The binder, a nanobody, covers a patch of strands and adjoining loops on a minor tail protein. It reaches this surface mainly through its CDR2 and CDR3 loops, with some help from the framework.

Target sequence: MADLHKRSVQEAVNLSVGGGWSVATVATHGGTSNTDTIHFSLDENTSQIGVYSAVELFFNFATSATDVTVGNDMILPAETLVFIAVPRGLGSTIVFNHLGKGSAGAVRIVEI

Starting nanobody: EVQLVESGGGLVQAGGSLRLSCVASGITIKGRPMAWYRQPPGNERDWVATIDKHGALYADSVKGRFTVSRDNAKNTLYLQMNSLEPEDTATYYCWDQEDDIWGQGTLVTVSS

Structure prediction before any mutation:
């Protein structure tokens, strides 16, 4: 099983400002229920998102508000900034769905 | 301090309409991701709708019947509920996604 600890400093992505970079959207996972998937709809022109999560974050991309399935969906290690390409081939409406799996903490999302 | 106060709940006959209000203080709701949840009697809390800077998302069970909106001048979030059905009976809560703050809820009872 892959190690889910945060990425090293050497793998940190340089945060350069490009045209169209959005103000960060903040979500706080409450840590008490595994049914508390947060649904964030993406702008139709967003090609990439930057995601920082204080907690281990399970996520998917879907064409609708879709609950995360912990056993099947992808994982972002805690305290790591990653940039993820948006799967535009899914359609014009894409939702980033994410869940902190019983952990409390903030997630920051920027659209690029 | 952040407070959310819901109002507008009550008893309504099936097919009827209600508009719920959530007055926010301590935060400015403009552009801020906010949501409505509901807790049916004896059941877990269910997501109903989210509004953020890109617009609104709805649970499948309420799509086409419910509309979330906000009045930035009054710092108030609304949920317009049309074509109400008995299964819509629940305590409705508004939620501040960024700080994980909940209101105390307003009860909606839909009679057949």
């Amino acid at each position: 099983m892959a190690d889910l600890h945060k990425r090293s400093v050497q793998e940190a992505v340089n945060l350069s400002v490009g045209g169209g970079w959005s103000v960060a959207t903040v979500a706080t996972h409450g840590g008490t229920s595994n049914t508390d998937t947060i649904h964030f709809s993406l702008d139709e022109n967003t090609s990439q998102i930057g995601v920082y999560s204080a907690v281990e974050l399970f996520f998917n991309f879907a064409t609708s508000a879709t609950d995360v399935t912990v056993g099947n969906d992808m994982i972002l290690p805690a305290e790591t900034l990653v940039f993820i390409a948006v799967p535009r081939g899914l359609g014009s409406t894409i939702v980033f769905n994410h869940l902190g799996k019983g952990s409390a903490g903030a997630v920051r999302i920027v659209e690029i | 301090e952040v407070q959310l106060v819901e109002s507008g709940g009550g008893l309504v006959q099936a097919g009827g309409s209600l508009r719920l209000s959530c007055v926010a203080s301590g935060i400015t709701i403009k552009g801020r991701p906010m949501a409505w949840y509901r807790q049916p009697p004896g059941n877990e809390r269910d997501w109903v709708a989210t509004i953020d800077k890109h617009g609104a998302l709805y649970a499948d069970s309420v799509k086409g019947r419910f509309t979330v909106s906000r009045d930035n001048a009054k710092n108030t979030l609304y949920l317009q509920m049309n074509s109400l059905e008995p299964e819509d009976t629940a305590t409705y809560y508004c939620w501040d996604q960024e700080d994980d703050i909940w209101g105390q809820g307003t009860l909606v009872t839909v009679s057949s």

Residues are numbered sequentially along each chain, not by an antibody scheme. All structures and binding outcomes here are computed, and none has been checked by experiment. Each mutant is made from the working design, the best so far, and compared with it. Substitutions are always in the binder.

## Mutant 1

Q: What does T50→V + L57→F do in CDR2?

A: The mutant is predicted to bind far more weakly. Binder T50 only grazes target H39, while L57 rests against target H39, S41 and V95. After the change, no reliable binding arrangement emerges. A phenyl ring may be too bulky for the leucine's site, but threonine's hydroxyl disappears at the same time, so the cause is unresolved.

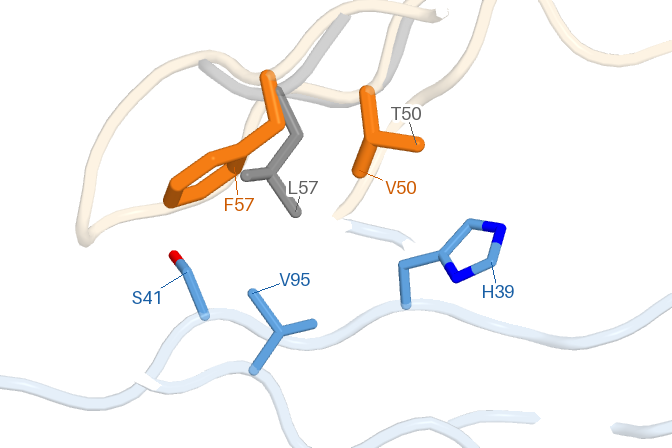
T50→V + L57→F overlaid on the earlier pose near target H39, S41 and V95, with old side chains gray, new ones orange and target residues blue. In every panel, a dashed line is a polar contact in that particular model; the description keeps to bonds found in a majority of the models.

## Mutant 2

Q: How does Q97→N + D100→L fare in CDR3?

A: The calculation strongly disfavors it. Binder Q97 lies against target A27 and I38 and shares a backbone-to-backbone hydrogen bond with target T28, which binder D100 also touches. The mutant cannot be placed with confidence. Either the shorter reach of asparagine or the hydrophobic leucine could be responsible.

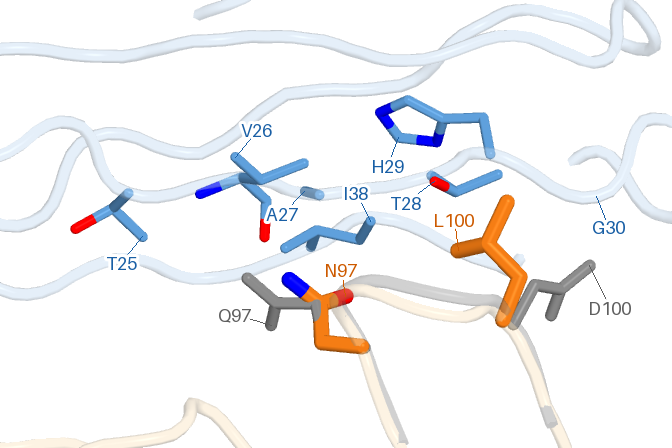
Q97→N + D100→L overlaid on the earlier pose near target A27, T28 and I38.

## Mutant 3

Q: What follows from lengthening a CDR2 acid with D52→E?

A: This is a poorer predicted binder. Binder D52 only brushes target F40 and S41, whereas glutamate presses on F40 and hydrogen-bonds to the backbone and side chain of S41. Binder K53 also gains contact with F40 and a salt bridge to target E111. These gains do not explain the decline: more contacts need not mean a better design.

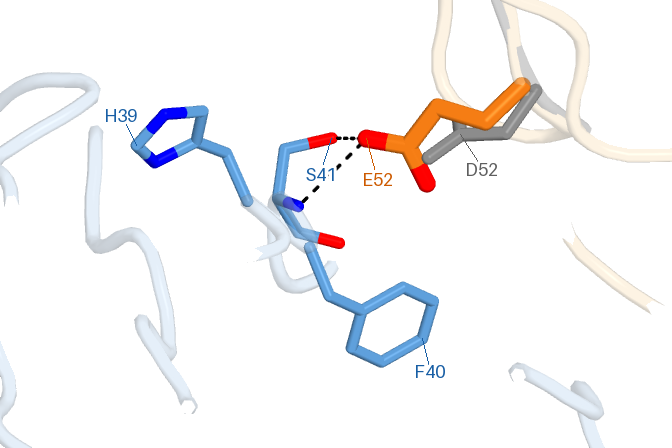
D52→E beside target H39, F40 and S41.

## Mutant 4

Q: What happens with K53→I + Q97→Y, one substitution each in CDR2 and CDR3?

A: Predicted binding is much weaker. Binder K53 donates a hydrogen bond to the backbone of target V23, which isoleucine's side chain cannot do, and tyrosine puts a large ring where Q97 meets target A27 and I38. The resulting pose is too uncertain to show which matters.

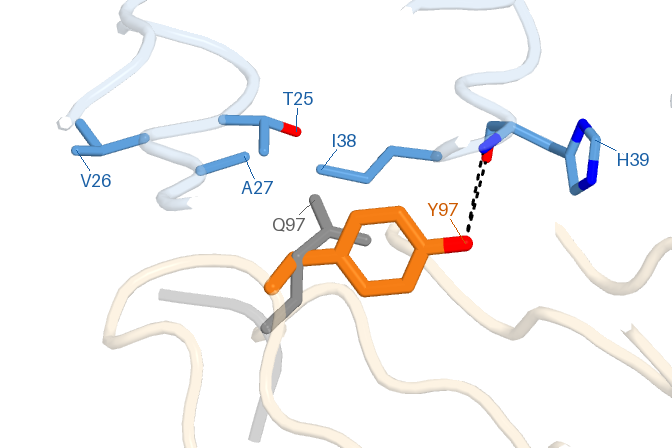
Q97→Y beside target V26, A27 and I38.

## Mutant 5

Q: What is the effect of H54→G in CDR2 + W95→H in CDR3?

A: The calculation rates it about level, so the working design stays. Binder H54 touches target F40, D43 and E111, hydrogen-bonding to the last, and W95 leans on target I38. Their replacements only skim target S41 and N34, respectively, and binder Q97 loses its packing against A27 and I38. The contacts leave it unclear why so much can go at no evident cost.

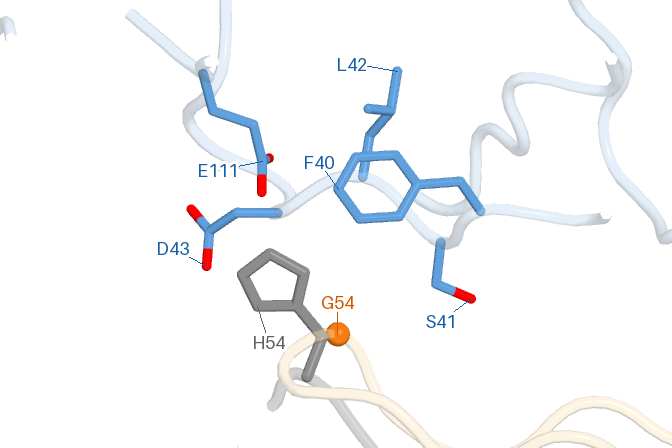
H54→G near target F40, D43 and E111.

## Mutant 6

Q: How does D100→N, an acid-to-amide swap in CDR3, compare?

A: It is predicted to bind more weakly. Binder D100 sits against target T28, but with asparagine there is no dependable pose. The two side chains are similar in size, so altered charge or hydrogen bonding is a likelier cause than crowding.

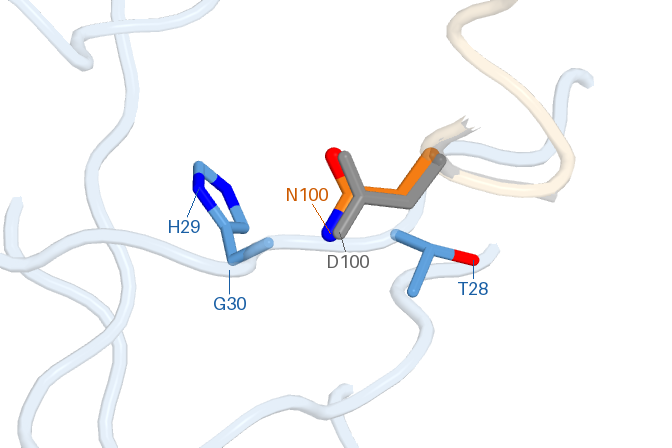
D100→N near target T28, H29 and G30.

## Mutant 7

Q: What does K53→I do by itself?

A: It makes a much poorer predicted binder, so this substitution could account for mutant 4 without Q97→Y. The side chain can no longer bond to the backbone of target V23, and the nanobody's placement becomes uncertain. With CDR2 as it stands, that polar link may help hold the loop.

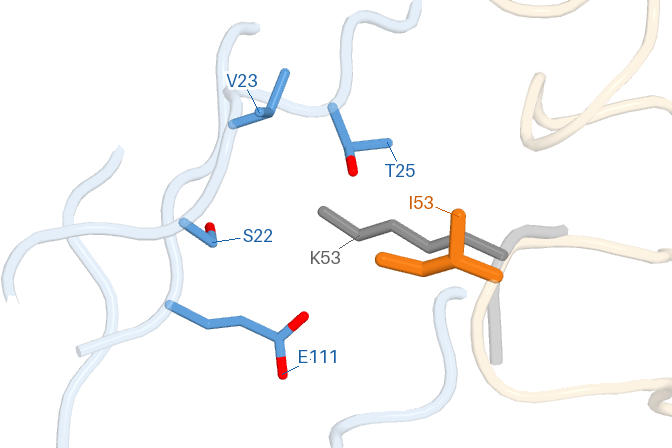
K53→I near target V23, T25 and E111.

## Mutant 8

Q: How does the CDR2 substitution D52→L turn out?

A: It is heavily disfavored by the calculation. Binder D52 has only glancing contact with target F40 and S41, yet leucine leaves no convincing complex. The aspartate may support the loop's shape or suit the polar surroundings of S41 in a way a hydrocarbon cannot.

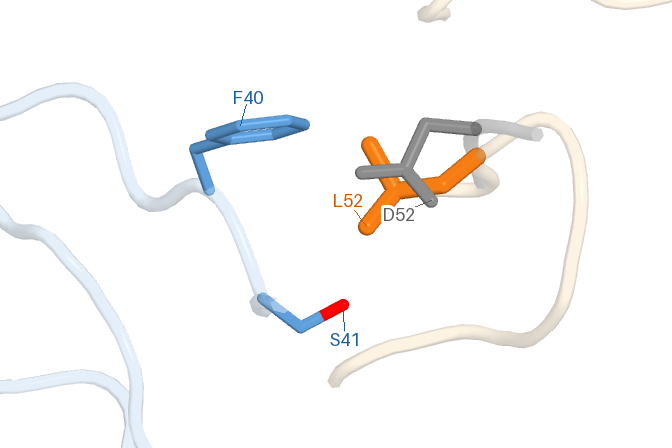
D52→L overlaid on the earlier pose beside target F40 and S41.

## Mutant 9

Q: What comes of K53→R in CDR2 + D99→N in CDR3?

A: The pair is predicted to bind far more weakly. Binder K53 bonds to the backbone of target V23, and D99 scarcely reaches target T28. Arginine keeps the positive charge and asparagine keeps the size, yet the model finds no trustworthy pose. Neither substitution can be singled out.

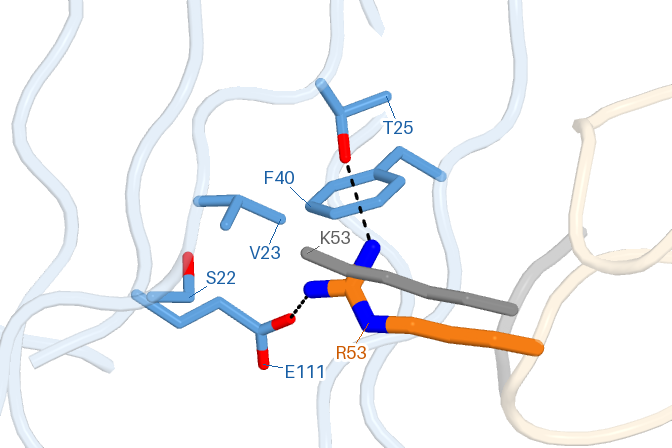
K53→R near target V23, T25, F40 and E111.

## Mutant 10

Q: What does D99→Y + D100→S do in CDR3?

A: It gives a better predicted binder and becomes the working design. Binder Y99 grazes target T28 as the aspartate did, and S100 keeps the packing against T28, so the contacts offer no explanation. Two negative charges are gone, but removing one with D100→N was unfavorable, which argues against a simple charge rule. The credit belongs to the pair.

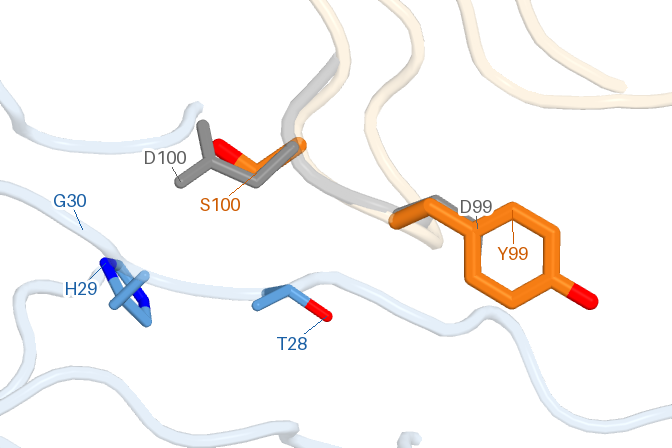
D99→Y + D100→S near target T28, H29 and G30.

## Mutant 11

Q: How does P33→Y in CDR1 + L57→Y in CDR2 fare?

A: The calculation disfavors it by a wide margin. Binder P33 lightly touches target T25 and V26, and L57 now nestles against target H39, A65 and V95. With two tyrosines, the complex is no longer well defined. A ring at 57 may again fit badly, though replacing proline could also disturb CDR1.

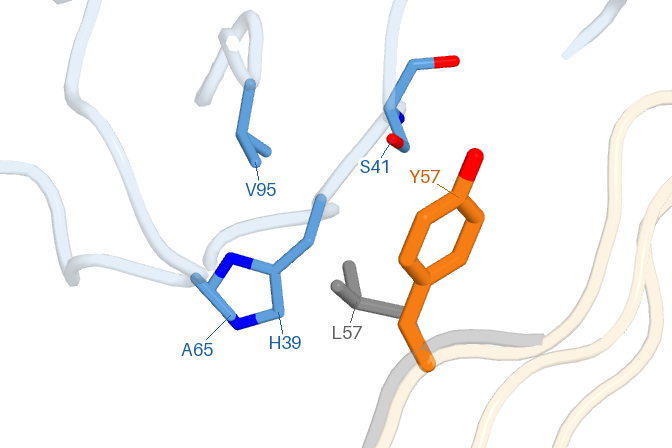
L57→Y overlaid on the earlier pose near target H39, S41, A65 and V95.

## Mutant 12

Q: What results from G55→R in CDR2?

A: The mutant is predicted to bind more tightly and is carried forward. Glycine makes no lasting contact, while arginine lies against target S41 and hydrogen-bonds to it and to the backbone of target L42. Binder D52 now bonds to the backbone and side chain of S41, and K53 meets target F40. A long hydrogen-bond donor seems to suit this polar edge and may settle the whole loop.

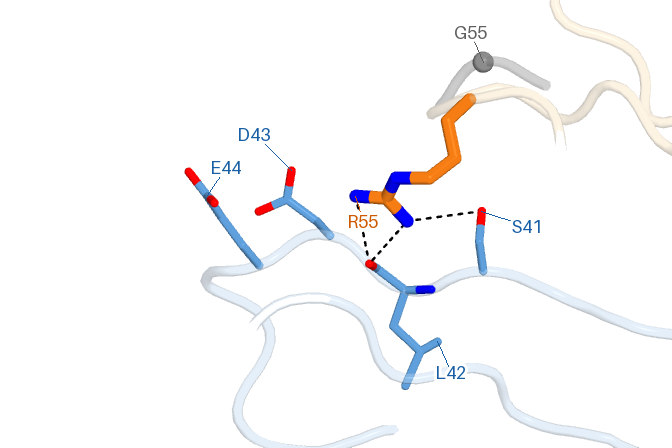
G55→R beside target S41, L42 and D43.

## Mutant 13

Q: What is the outcome of E98→W + S100→M in CDR3?

A: This is a far poorer predicted binder. Binder E98 rests on target V26 and makes a backbone hydrogen bond to target T28, which S100 also contacts. The larger, more hydrophobic replacements yield no credible pose, perhaps because they displace CDR3 from this strand.

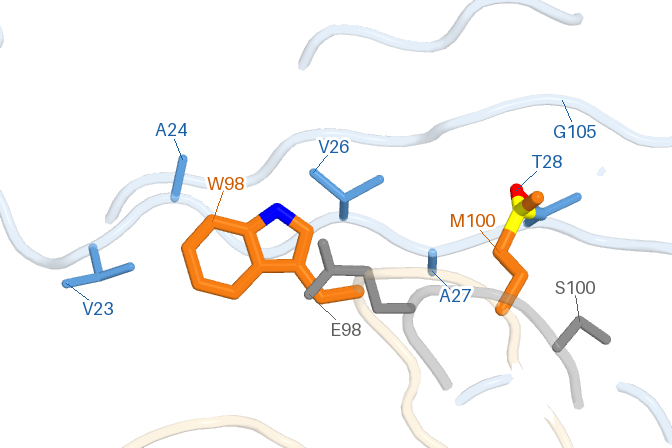
E98→W + S100→M near target V26, A27 and T28.

## Mutant 14

Q: What about E98→A + S100→T at the same positions?

A: Again, predicted binding is far weaker, and the nanobody has no clear position. Alanine offers less to target V26 than glutamate does, and threonine adds a branch beside target T28. Bulk alone is thus unlikely to explain both mutants. Their shared loss of binder E98 is suggestive, but both also replace S100.

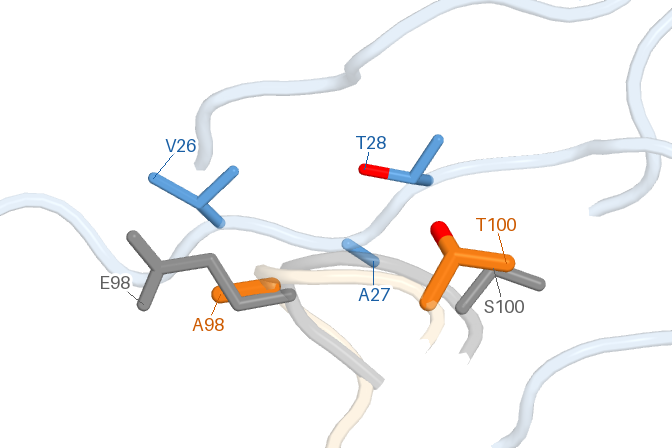
E98→A + S100→T beside target V26, A27 and T28.

## Mutant 15

Q: What does shortening a CDR2 side chain with L57→V do?

A: The calculation strongly disfavors it. Binder L57 spans target H39, S41 and V95, and valine gives no secure pose. This substitution isolates position 57. Together with the two mutants carrying rings there, it suggests that the site needs leucine's reach and shape, beyond mere hydrophobicity.

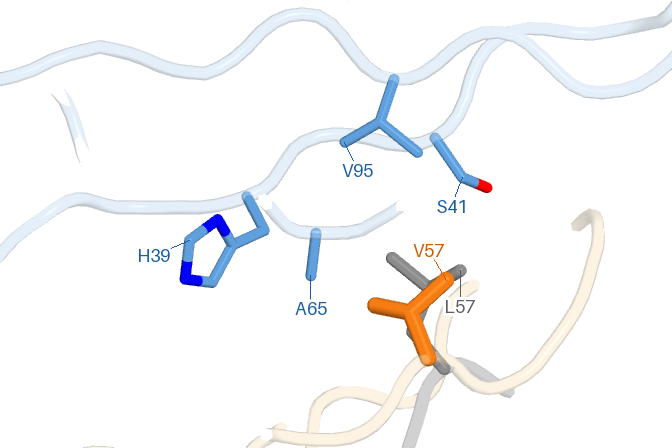
L57→V near target H39, S41, A65 and V95.

## Mutant 16

Q: How does D52→L fare now that R55 is present?

A: It remains a much poorer predicted binder. Binder D52 now lies against target F40 and hydrogen-bonds to both parts of target S41. Leucine's side chain cannot make those bonds, and the placement is again unreliable. Its earlier failure, before the bonds formed, hints that aspartate also serves the loop itself.

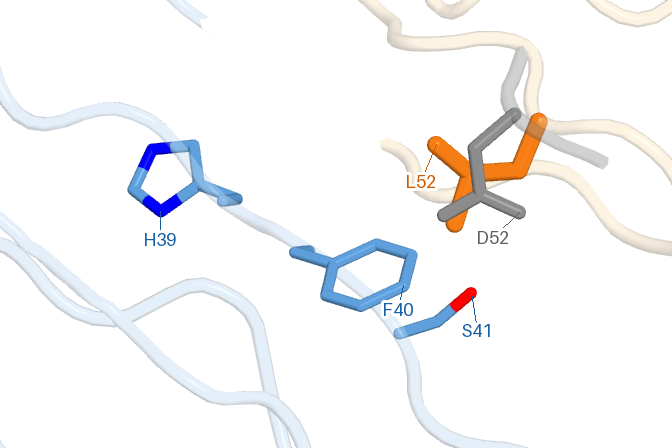
D52→L overlaid on the earlier pose beside target H39, F40 and S41.

## Mutant 17

Q: What happens with K53→I + R55→K in CDR2?

A: The mutant is predicted to bind more tightly and becomes the working design. Binder position 53 gives up hydrogen bonds to target T25 and the V23 backbone and a salt bridge to target E111, keeping only its contact with target F40, which suits hydrophobic isoleucine. Binder K55 still lies against target S41, but bonds to target T93 instead of S41 and L42. Since K53→I was damaging earlier, its effect depends on context. Perhaps a basic residue at 55 now anchors the loop, though neither substitution alone can be credited.

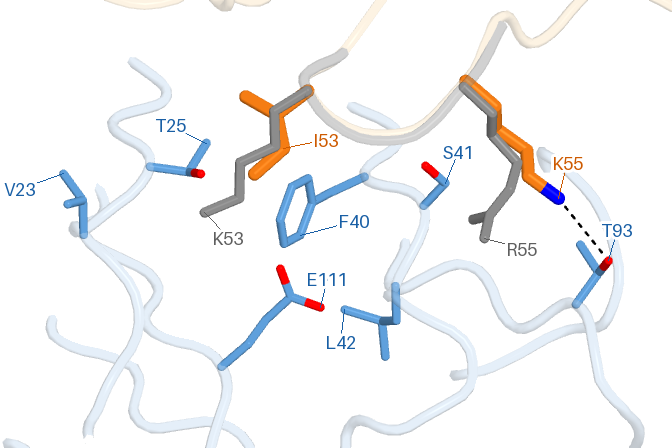
K53→I + R55→K near target F40, S41, T93 and E111.

## What the target asks of a binder

Mutant 17 is the best design overall, differing from the start by K53→I + G55→K + D99→Y + D100→S. It is a far better predicted binder than the starting nanobody, although confidence in its modelled interface is only moderate.

Final sequence: EVQLVESGGGLVQAGGSLRLSCVASGITIKGRPMAWYRQPPGNERDWVATIDIHKALYADSVKGRFTVSRDNAKNTLYLQMNSLEPEDTATYYCWDQEYSIWGQGTLVTVSS

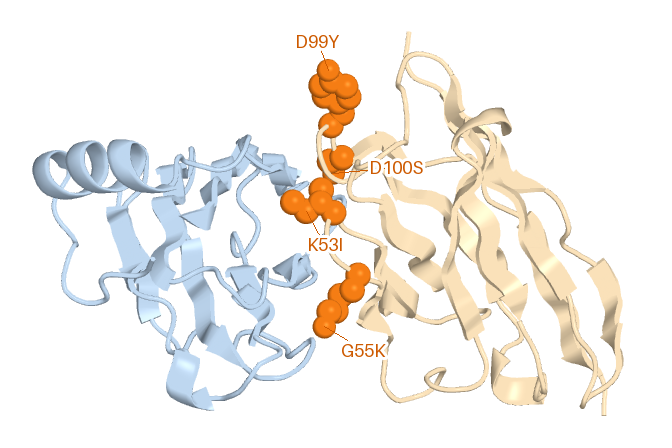
The final complex, with the target pale blue, the binder pale orange and the side chains that differ from the start as orange spheres.

Around target F40 and S41, the predictions favor a short acid at binder 52 to hydrogen-bond with S41, and a long, basic side chain at 55. Leucine is preferred at 57, against target H39, S41, A65 and V95. Isoleucine at 53 suits F40, but is favored only in the design that also carries K55, Y99 and S100.

Along target V26 to T28, the predictions favor keeping binder Q97 and E98, with their backbone hydrogen bonds, followed by tyrosine and a small serine. That evidence comes mostly from paired substitutions. Binder H54 and W95 contact the target but can be replaced together with little predicted change. Framework W47, against target H39 and A65, and Y37 and W102, against target N34, are untested.

The calculation advises against leucine or glutamate at 52, valine at 57 and asparagine at 100. Rings at 57 and replacements of Q97 or E98 also look risky, though each appears only alongside another substitution.